Designing a minibinder against a GIY-YIG nuclease family protein

The target is a GIY-YIG nuclease family protein from Pseudomonadota.

Target sequence: MYVLKPGVKADPHRQWSLPDRIFFGYGACHILAGVFLDQPPLPGFYAERVIPAGSFLGYHVYLTNGVIAFDYHGYSILDRLLEHHKRVWSRQYDGWLCAIRRVDFNLLSTADLNKRQMRGPDQYLHDPIPRARRFIEQRDHANASAKALASA

Starting binder sequence: MPEELVRALQAVGNELAQAFLDEARELAKTPKGEQLLESILASLRSGNPDQDDVLVDHFMKVAARRLGPGSASEADVRRVVARLKEQVR

Computed backbone of the complex, before any changes:
Amino acid sequence: MYVLKPGVKADPHRQWSLPDRIFFGYGACHILAGVFLDQPPLPGFYAERVIPAGSFLGYHVYLTNGVIAFDYHGYSILDRLLEHHKRVWSRQYDGWLCAIRRVDFNLLSTADLNKRQMRGPDQYLHDPIPRARRFIEQRDHANASAKALASA
Amino acid sequence: MPEELVRALQAVGNELAQAFLDEARELAKTPKGEQLLESILASLRSGNPDQDDVLVDHFMKVAARRLGPGSASEADVRRVVARLKEQVR
């Protein structure tokens, strides 16, 4: 789990200059997921989100088919991703808890995203959609997903 | 112990609210439980609709543990959550 330096998200130039893994791991995970769903490289995937209680941090959006997940890490076993996420945030916050929900709104709609305190695609320094597209396209999805599944 | 949460649960006053109050009193015995209770109060005061889902999931688990599996419907728990939100505004 990455910890951003103070003020990075508030400065559009500093946020945009982050490496892709950090950019899509902090503040743009929903953009990556929305772009994946717009032109899915594999069938059977849908988006889910981790919603922490109250003031706890740890909000996250990822893709899954129920067995494996895709996010800024690439492909992984869903249960291991969620176990790791819970472990990291439980160390940060005593009593950390969350809900997990399938996404039922448009992950690329500024209006829908702003209701949930997420940035829309037009609220970054540059358009994150082609950036997310390139990040997704740099992999062989069939091979990467098979490797993640075999590691179980 | 968030006194406002206790008063809200007492004001709702039904079997579900009593189970939630018993849970809150147990949680209040530890610093971990107190942090969770403060976060629940923050969720109740949130304008973010996603926080209702977090509250409902939590309270469904409390109801199942304290009153038995299947003892409360999601709709019943959502009604209690709505009443709690009114009390802590």
């Amino acid at each position: 789990m990455y910890v951003l330096k103070p003020g990075v998200k508030a400065d559009p130039h500093r946020q945009w200059s982050l490496p892709d893994r950090i950019f899509f791991g902090y503040g743009a995970c929903h953009i990556l997921a929305g772009v994946f769903l717009d032109q899915p490289p594999l069938p059977g995937f849908y988006a889910e989100r981790v919603i922490p209680a109250g003031s706890f941090l740890g909000y996250h959006v990822y893709l899954t088919n129920g067995v494996i997940a895709f996010d800024y890490h690439g492909y992984s076993i869903l249960d291991r991703l969620l176990e790791h996420h819970k472990r990291v945030w439980s160390r940060q916050y005593d009593g950390w808890l969350c809900a997990i929900r399938r996404v039922d709104f448009n992950l690329l709609s500024t209006a829908d995203l702003n209701k949930r305190q997420m940035r829309g695609p037009d609220q970054y320094l540059h358009d994150p959609i082609p950036r997310a597209r390139r990040f997704i396209e740099q992999r062989d999805h069939a091979n990467a997903s098979a490797k993640a599944l075999a590691s179980a | 112990m968030p006194e406002e949460l206790v008063r809200a649960l007492q004001a709702v006053g039904n079997e579900l609210a009593q189970a939630f109050l018993d849970e809150a009193r147990e949680l209040a015995k530890t610093p971990k439980g107190e942090q969770l209770l403060e976060s629940i109060l923050a969720s109740l005061r949130s304008g973010n609709p996603d926080q209702d889902d977090v509250l409902v999931d939590h309270f469904m688990k409390v109801a199942a543990r304290r009153l038995g599996p299947g003892s409360a419907s999601e709709a019943d728990v959502r009604r209690v959550v709505a009443r709690l939100k009114e009390q802590v505004r």

All structures and judgments of binding here are computed predictions, not measurements.

Round 1 makes the substitution Val54Ile in helix 4 of the binder, where valine rests against the target's Ile51, Ala53 and Ala99. The variant scores far below the starting sequence, which remains the working design. The model cannot place it on the target with confidence, perhaps because this snug hydrophobic site has no room for an extra methyl group.

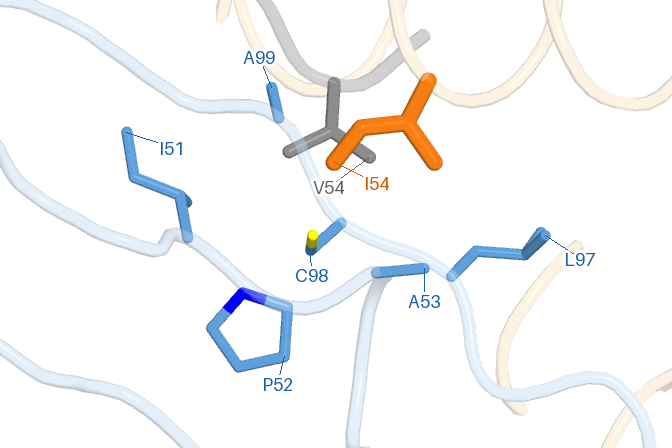
Binder Val54Ile, with the old side chain in gray, the new one in orange, and target residues including Ile51, Ala53 and Ala99 in blue. The close-ups each come from a single predicted structure, whose polar contacts are dashed; the text goes by what most predictions agree on, which may be fewer bonds.

Round 2 tries Asp53Glu in the same helix, where aspartate forms a salt bridge with target Arg101. The substitution is predicted to be advantageous and is carried forward. Glutamate keeps the bridge, while binder Asn48 and Pro49 gain contact with target Arg116 and binder Val54 leaves target Ala99. The longer side chain may let the helix settle differently without breaking the charge pair.

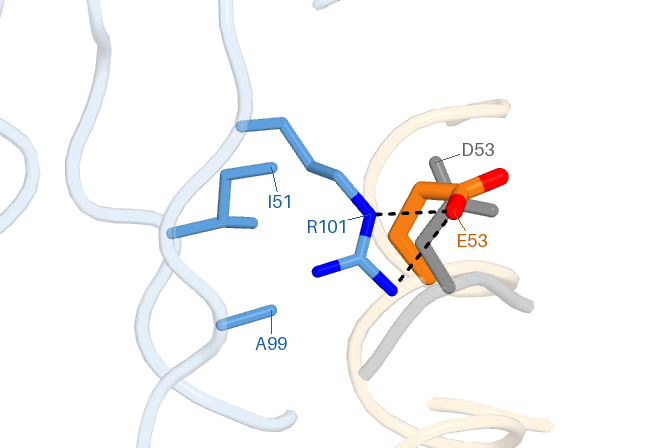
Binder Asp53Glu beside target Ile51, Ala99 and Arg101.

Round 3 combines Ser39Tyr/Asp50Glu/Asp57Met. Binder Ser39, in helix 3, touches target Phe56. In helix 4, Asp50 forms salt bridges with target Arg49 and Arg116, and Asp57 with target Arg101. By the model, this variant is far less likely to bind, and it is dropped. No reliable complex emerges, so the added bulk, longer acid and lost charge all remain possible causes.

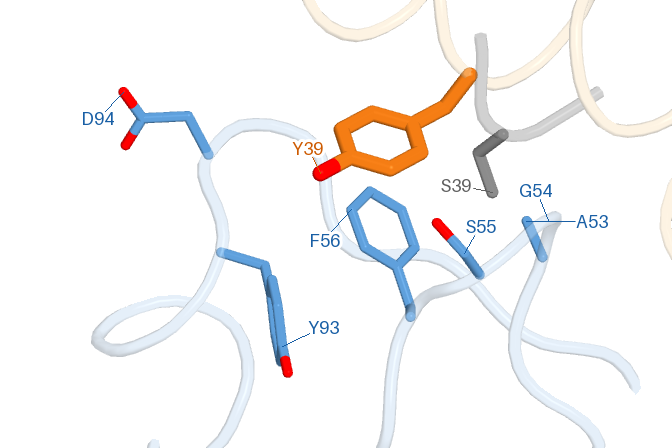
Binder Ser39Tyr among target residues including Ala53, Phe56 and Asp94.

Round 4 shortens an amide in helix 3 with Gln35Asn. The glutamine lies against target Phe56. The variant scores above the working design and replaces it. Asparagine hydrogen-bonds to the backbone of target Asp94, as glutamine did in the starting complex, and its less flexible side chain may hold that bond more readily.

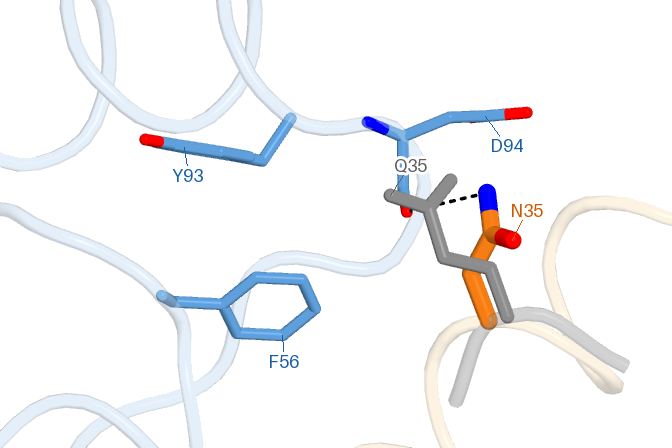
Binder Gln35Asn with target Phe56, Tyr93 and Asp94.

Round 5 introduces Ser43Glu farther along helix 3, where serine hydrogen-bonds to the backbone of target Gly54. The change is predicted to be severely damaging, and serine stays. The variant has no dependable bound orientation. A small hydroxyl probably suits this close approach to the target backbone better than a long, charged side chain.

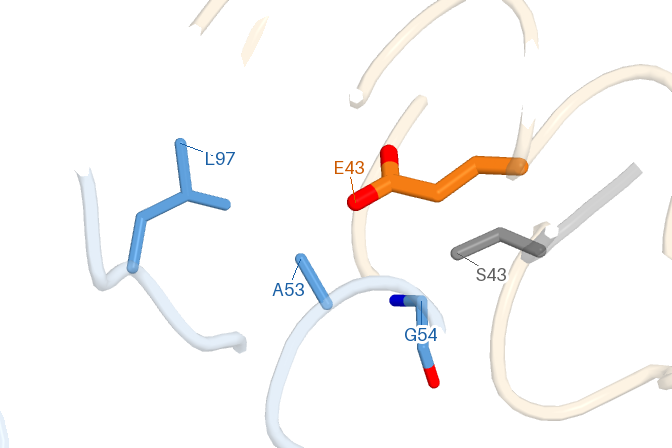
Binder Ser43Glu near target Ala53, Gly54 and Leu97.

Round 6 tests Asn35Arg/Glu53Asp/His58Tyr. Binder Asn35 bonds to the backbone of target Asp94, Glu53 pairs with target Arg101, and His58 in helix 4 grazes target Leu97. The combination scores far below the working design and is discarded. Arginine and aspartate still touch their partners but lose the hydrogen bond and salt bridge, while tyrosine leans on target Leu97. The polar losses plausibly outweigh the added packing, though no single substitution can be blamed.

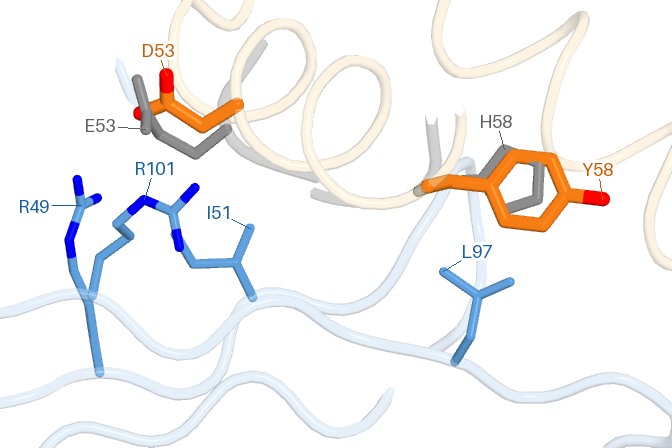
Binder Glu53Asp/His58Tyr with target Arg49, Ile51, Leu97 and Arg101.

Round 7 makes Val56Ala in helix 4, where valine only brushes target Arg101. The model finds this variant more likely to bind, and it becomes the working design. Alanine has no persistent target contact, but binder Asp50 now packs against target Tyr59, and binder Glu53 against target Ile51. The benefit appears indirect, with less bulk at the rim perhaps letting neighbors sit closer.

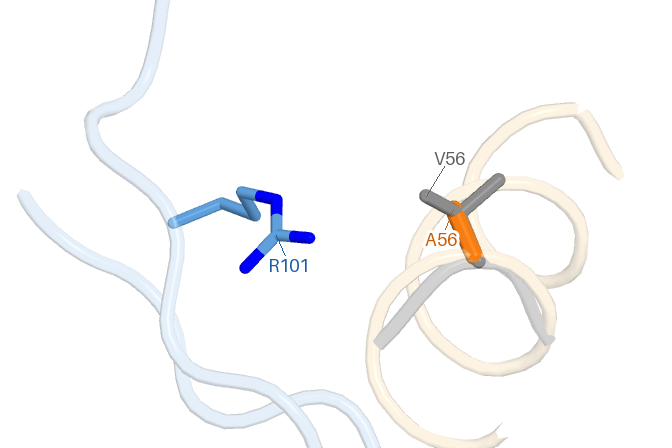
Binder Val56Ala beside target Arg101.

Round 8 brings together Leu27Gln/Ala42Glu/Arg83Gln. Binder Ala42, in helix 3, touches target Gly54, whereas Leu27 in helix 2 and Arg83 in helix 5 have no lasting target contact. The set is predicted to be advantageous, and all three are kept. Glutamate still touches Gly54 and adds hydrogen bonds to the backbone and side chain of target Ser55, which loses its bond to binder Ser39. Neither glutamine engages the target. The new bonds offer a possible explanation, but the three contributions cannot be separated.

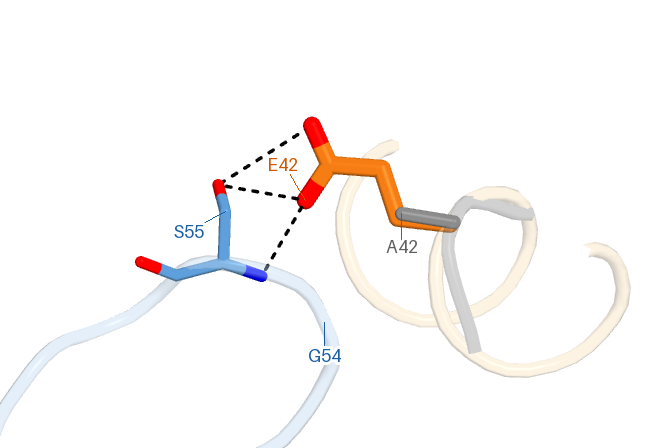
Binder Ala42Glu with target Gly54 and Ser55.

Round 9 places Asn48Asp in the loop before helix 4. Asparagine lies against target Arg116 and hydrogen-bonds to its backbone. This variant scores below the working design and is set aside. Aspartate makes no stable target contact, and binder Pro49 loses its packing against target Lys115 and Arg116. Although an acid might seem suited to these basic residues, the site probably needs the hydrogen-bond donor that an amide supplies.

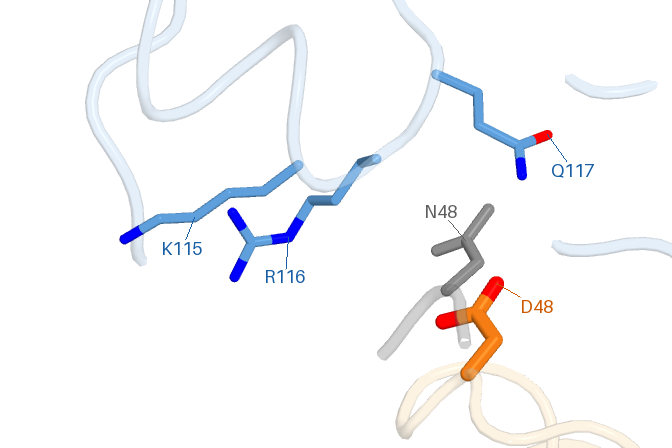
Binder Asn48Asp near target Lys115, Arg116 and Gln117.

Round 10 examines Asp50Asn. Besides its salt bridges to target Arg49 and Arg116, the aspartate touches target Ile51 and hydrogen-bonds to target Tyr59. Binding is far less likely by the model, so aspartate is retained. Asparagine hydrogen-bonds to Arg49 and the Arg116 backbone, but the salt bridges and the Ile51 and Tyr59 contacts disappear. Because the two side chains are nearly the same size, the missing charge is the likely cause.

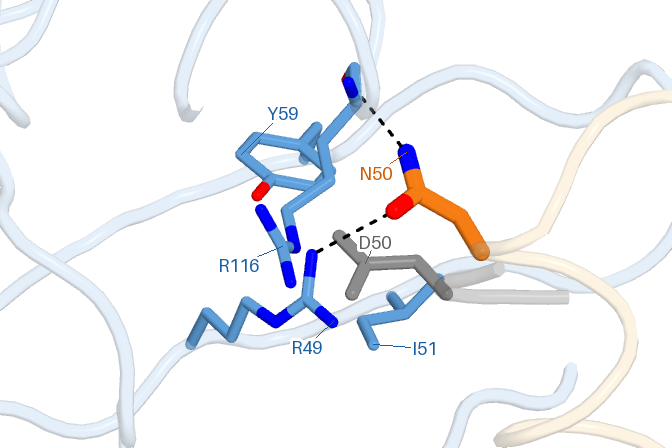
Binder Asp50Asn among target Arg49, Ile51, Tyr59 and Arg116.

Round 11 tries Ser39Asn, at a serine that now touches target Ala53 and Phe56. The substitution is predicted to be tolerated, with no clear gain, and is not adopted. Asparagine keeps those contacts, reaches target Gly54 and hydrogen-bonds to the backbone of target Ser55 and Phe56. The extra bonds may only repay the cost of stripping water from the amide.

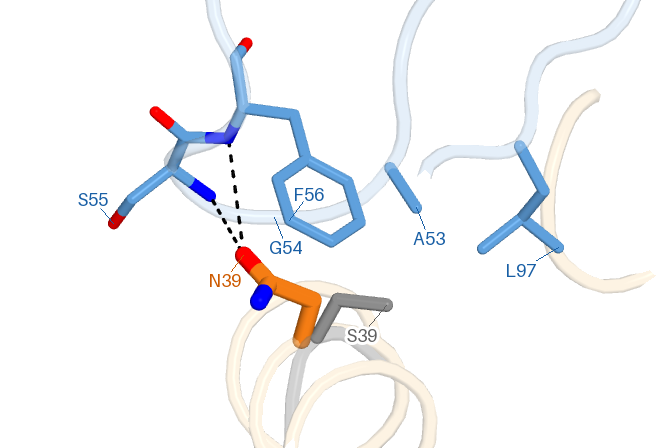
Binder Ser39Asn with target Ala53, Gly54, Ser55, Phe56 and Leu97.

Round 12 applies Ser43Phe/Asn48Ser/Glu53Gln. The serine and asparagine bond to the target backbone at Gly54 and Arg116, respectively, and the glutamate pairs with target Arg101. Scoring far below the working design, the variant is rejected. Its placement is too uncertain to reveal new contacts. Crowding by phenylalanine, a shorter loop side chain and a neutralized acid could each contribute.

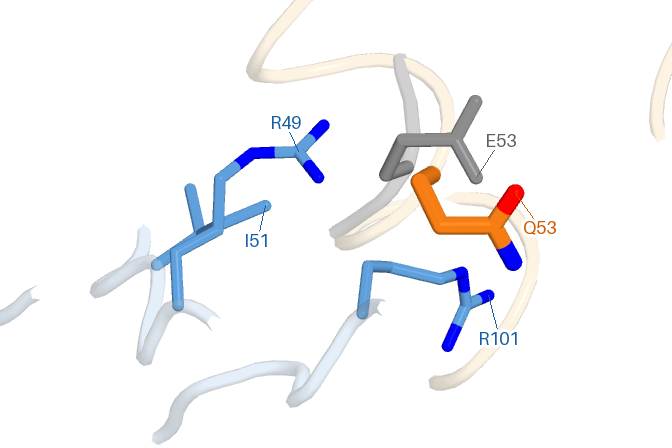
Binder Glu53Gln, overlaid on the earlier design's pose, with target Arg49, Ile51 and Arg101.

Round 13 alters helix 4 with Val54Ala/Ala56Val/Asp57Glu. Binder Val54 sits against target Ile51 and Ala53, Ala56 is at most in glancing contact with target Arg101, and Asp57 touches target Ala99 while pairing with Arg101. The combination is predicted to be strongly damaging and is not kept. Glutamate preserves the aspartate's contacts and the restored valine merely skims Arg101, but the new Ala54 no longer reaches target Ile51. Lost hydrophobic packing and the reversal of round 7 may both matter.

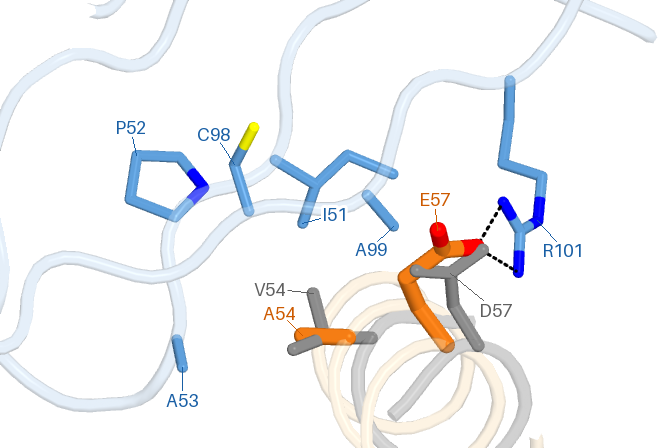
Binder Val54Ala/Asp57Glu with target residues including Ile51, Ala53, Ala99 and Arg101.

Round 14 tests Leu36Pro/Asp50Glu/Glu53Asp. Binder Leu36, in helix 3, rests on target Leu97, while Asp50 pairs with target Arg49 and Arg116, and Glu53 with target Arg101. The model rates this variant far less likely to bind, leaving the working design unchanged. Proline still touches Leu97 and Asp53 still pairs with Arg101, but Glu50 retains only the bridge to Arg49. Binder Lys32 and Asn35 also lose target Asp94. Proline may distort helix 3 and the longer acid may fit poorly, though neither effect is isolated.

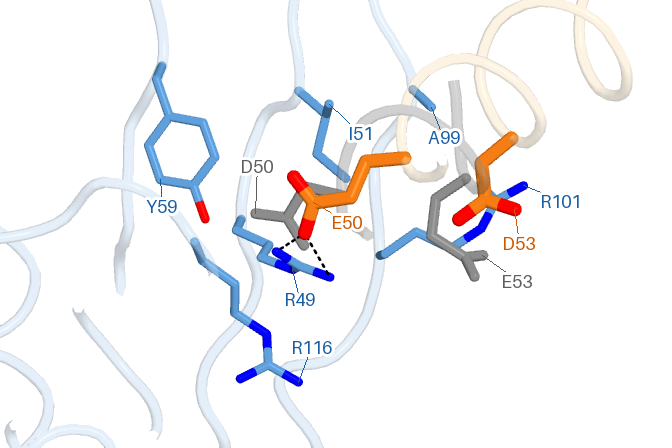
Binder Asp50Glu/Glu53Asp with target residues including Arg49, Tyr59, Arg101 and Arg116.

Round 15 takes Glu53Gln alone. The glutamate packs against target Ile51 as well as forming its salt bridge with target Arg101. The variant scores far below the working design and is dropped. Glutamine touches both residues and hydrogen-bonds to the arginine, but cannot form a salt bridge. With size and packing largely preserved, the result points to charge.

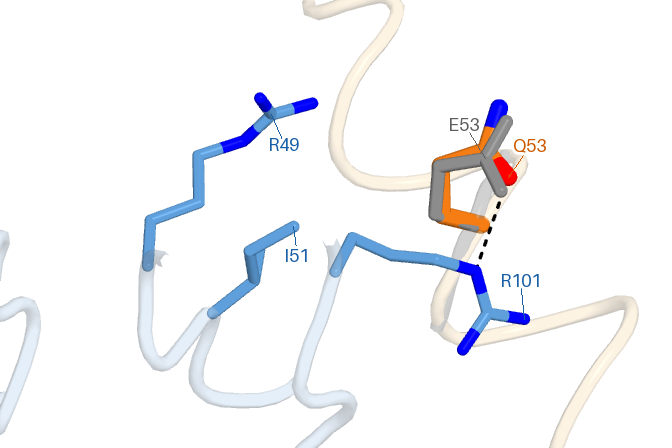
Binder Glu53Gln beside target Arg49, Ile51 and Arg101.

Round 16 returns to the loop with Asn48Leu, replacing the amide that bonds to the backbone of target Arg116. The substitution is predicted to be damaging, so asparagine stays. Leucine rests on target Gln117 instead, and binder Pro49 again parts from target Lys115 and Arg116. Together with round 9, this suggests that the hydrogen bond holds the loop and the start of helix 4 in place.

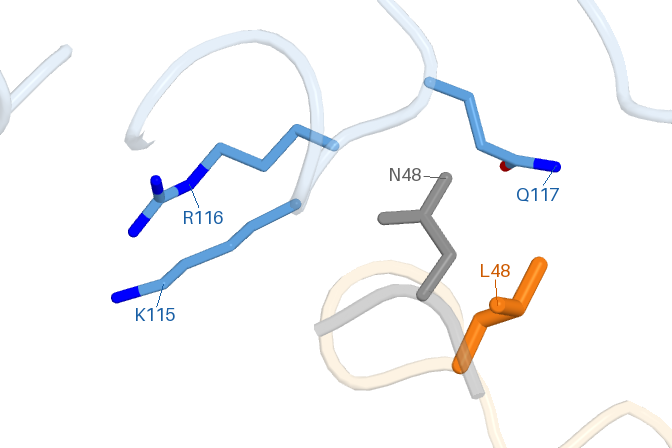
Binder Asn48Leu near target Lys115, Arg116 and Gln117.

Round 17 makes Glu53Asp on its own, shortening the acid that touches target Ile51 and Arg101. By the model, the variant is less likely to bind, and glutamate is retained. Aspartate keeps the salt bridge but misses Ile51, and binder Asp50 loses its packing against target Arg49 and its hydrogen bond to target Tyr59. The penalty is smaller than for glutamine, suggesting that charge matters most here and reach comes second.

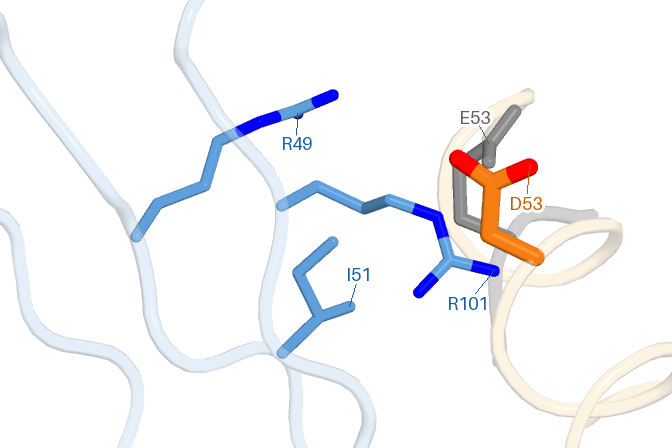
Binder Glu53Asp beside target Arg49, Ile51 and Arg101.

Round 18 exchanges basic residues in helix 3 with Lys32Arg. The lysine lies against target Asp94. The variant scores about level with the working design, which keeps lysine. Arginine touches both Asp94 and target Gly95, and either long, positive side chain seems adequate beside this acidic residue.

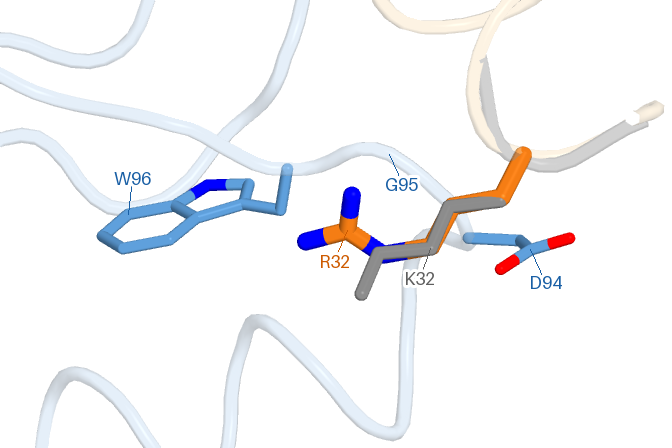
Binder Lys32Arg with target Asp94, Gly95 and Trp96.

The best design overall is the one reached in round 8, carrying Leu27Gln/Gln35Asn/Ala42Glu/Asp53Glu/Val56Ala/Arg83Gln. It scores far above the starting design, and its interface is predicted with confidence.

Final binder sequence: MPEELVRALQAVGNELAQAFLDEAREQAKTPKGENLLESILESLRSGNPDQDEVLADHFMKVAARRLGPGSASEADVRRVVAQLKEQVR

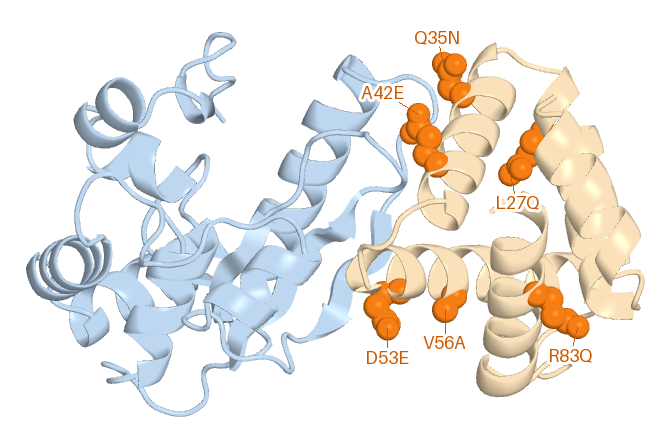
The final complex, with the target in pale blue, the binder in pale orange and side chains that differ from the start as orange spheres.

Against this target, the predictions favor a binder whose helix 4 presents acids to the target's arginines: Asp50 to Arg49 and Arg116, and Glu53 to Arg101. Binder Asp57 also pairs with Arg101, though it is never tested alone. Beside these acids, the model prefers valine at binder position 54, against target Ile51 and Ala53, and a small residue at position 56.

Along the target's loops, the predictions favor short polar side chains that bond to backbone: binder Asn35 to target Asp94, Ser43 to target Gly54, and Asn48 to target Arg116. Binder Glu42, bonded to target Ser55, is supported only as part of a combination, while positions 32 and 39 tolerate conservative changes. The changes to avoid, by the model, are neutralizing binder position 50 or 53, shortening the acid at 53, adding bulk at 43 or 54, and removing the hydrogen-bond donor at 48.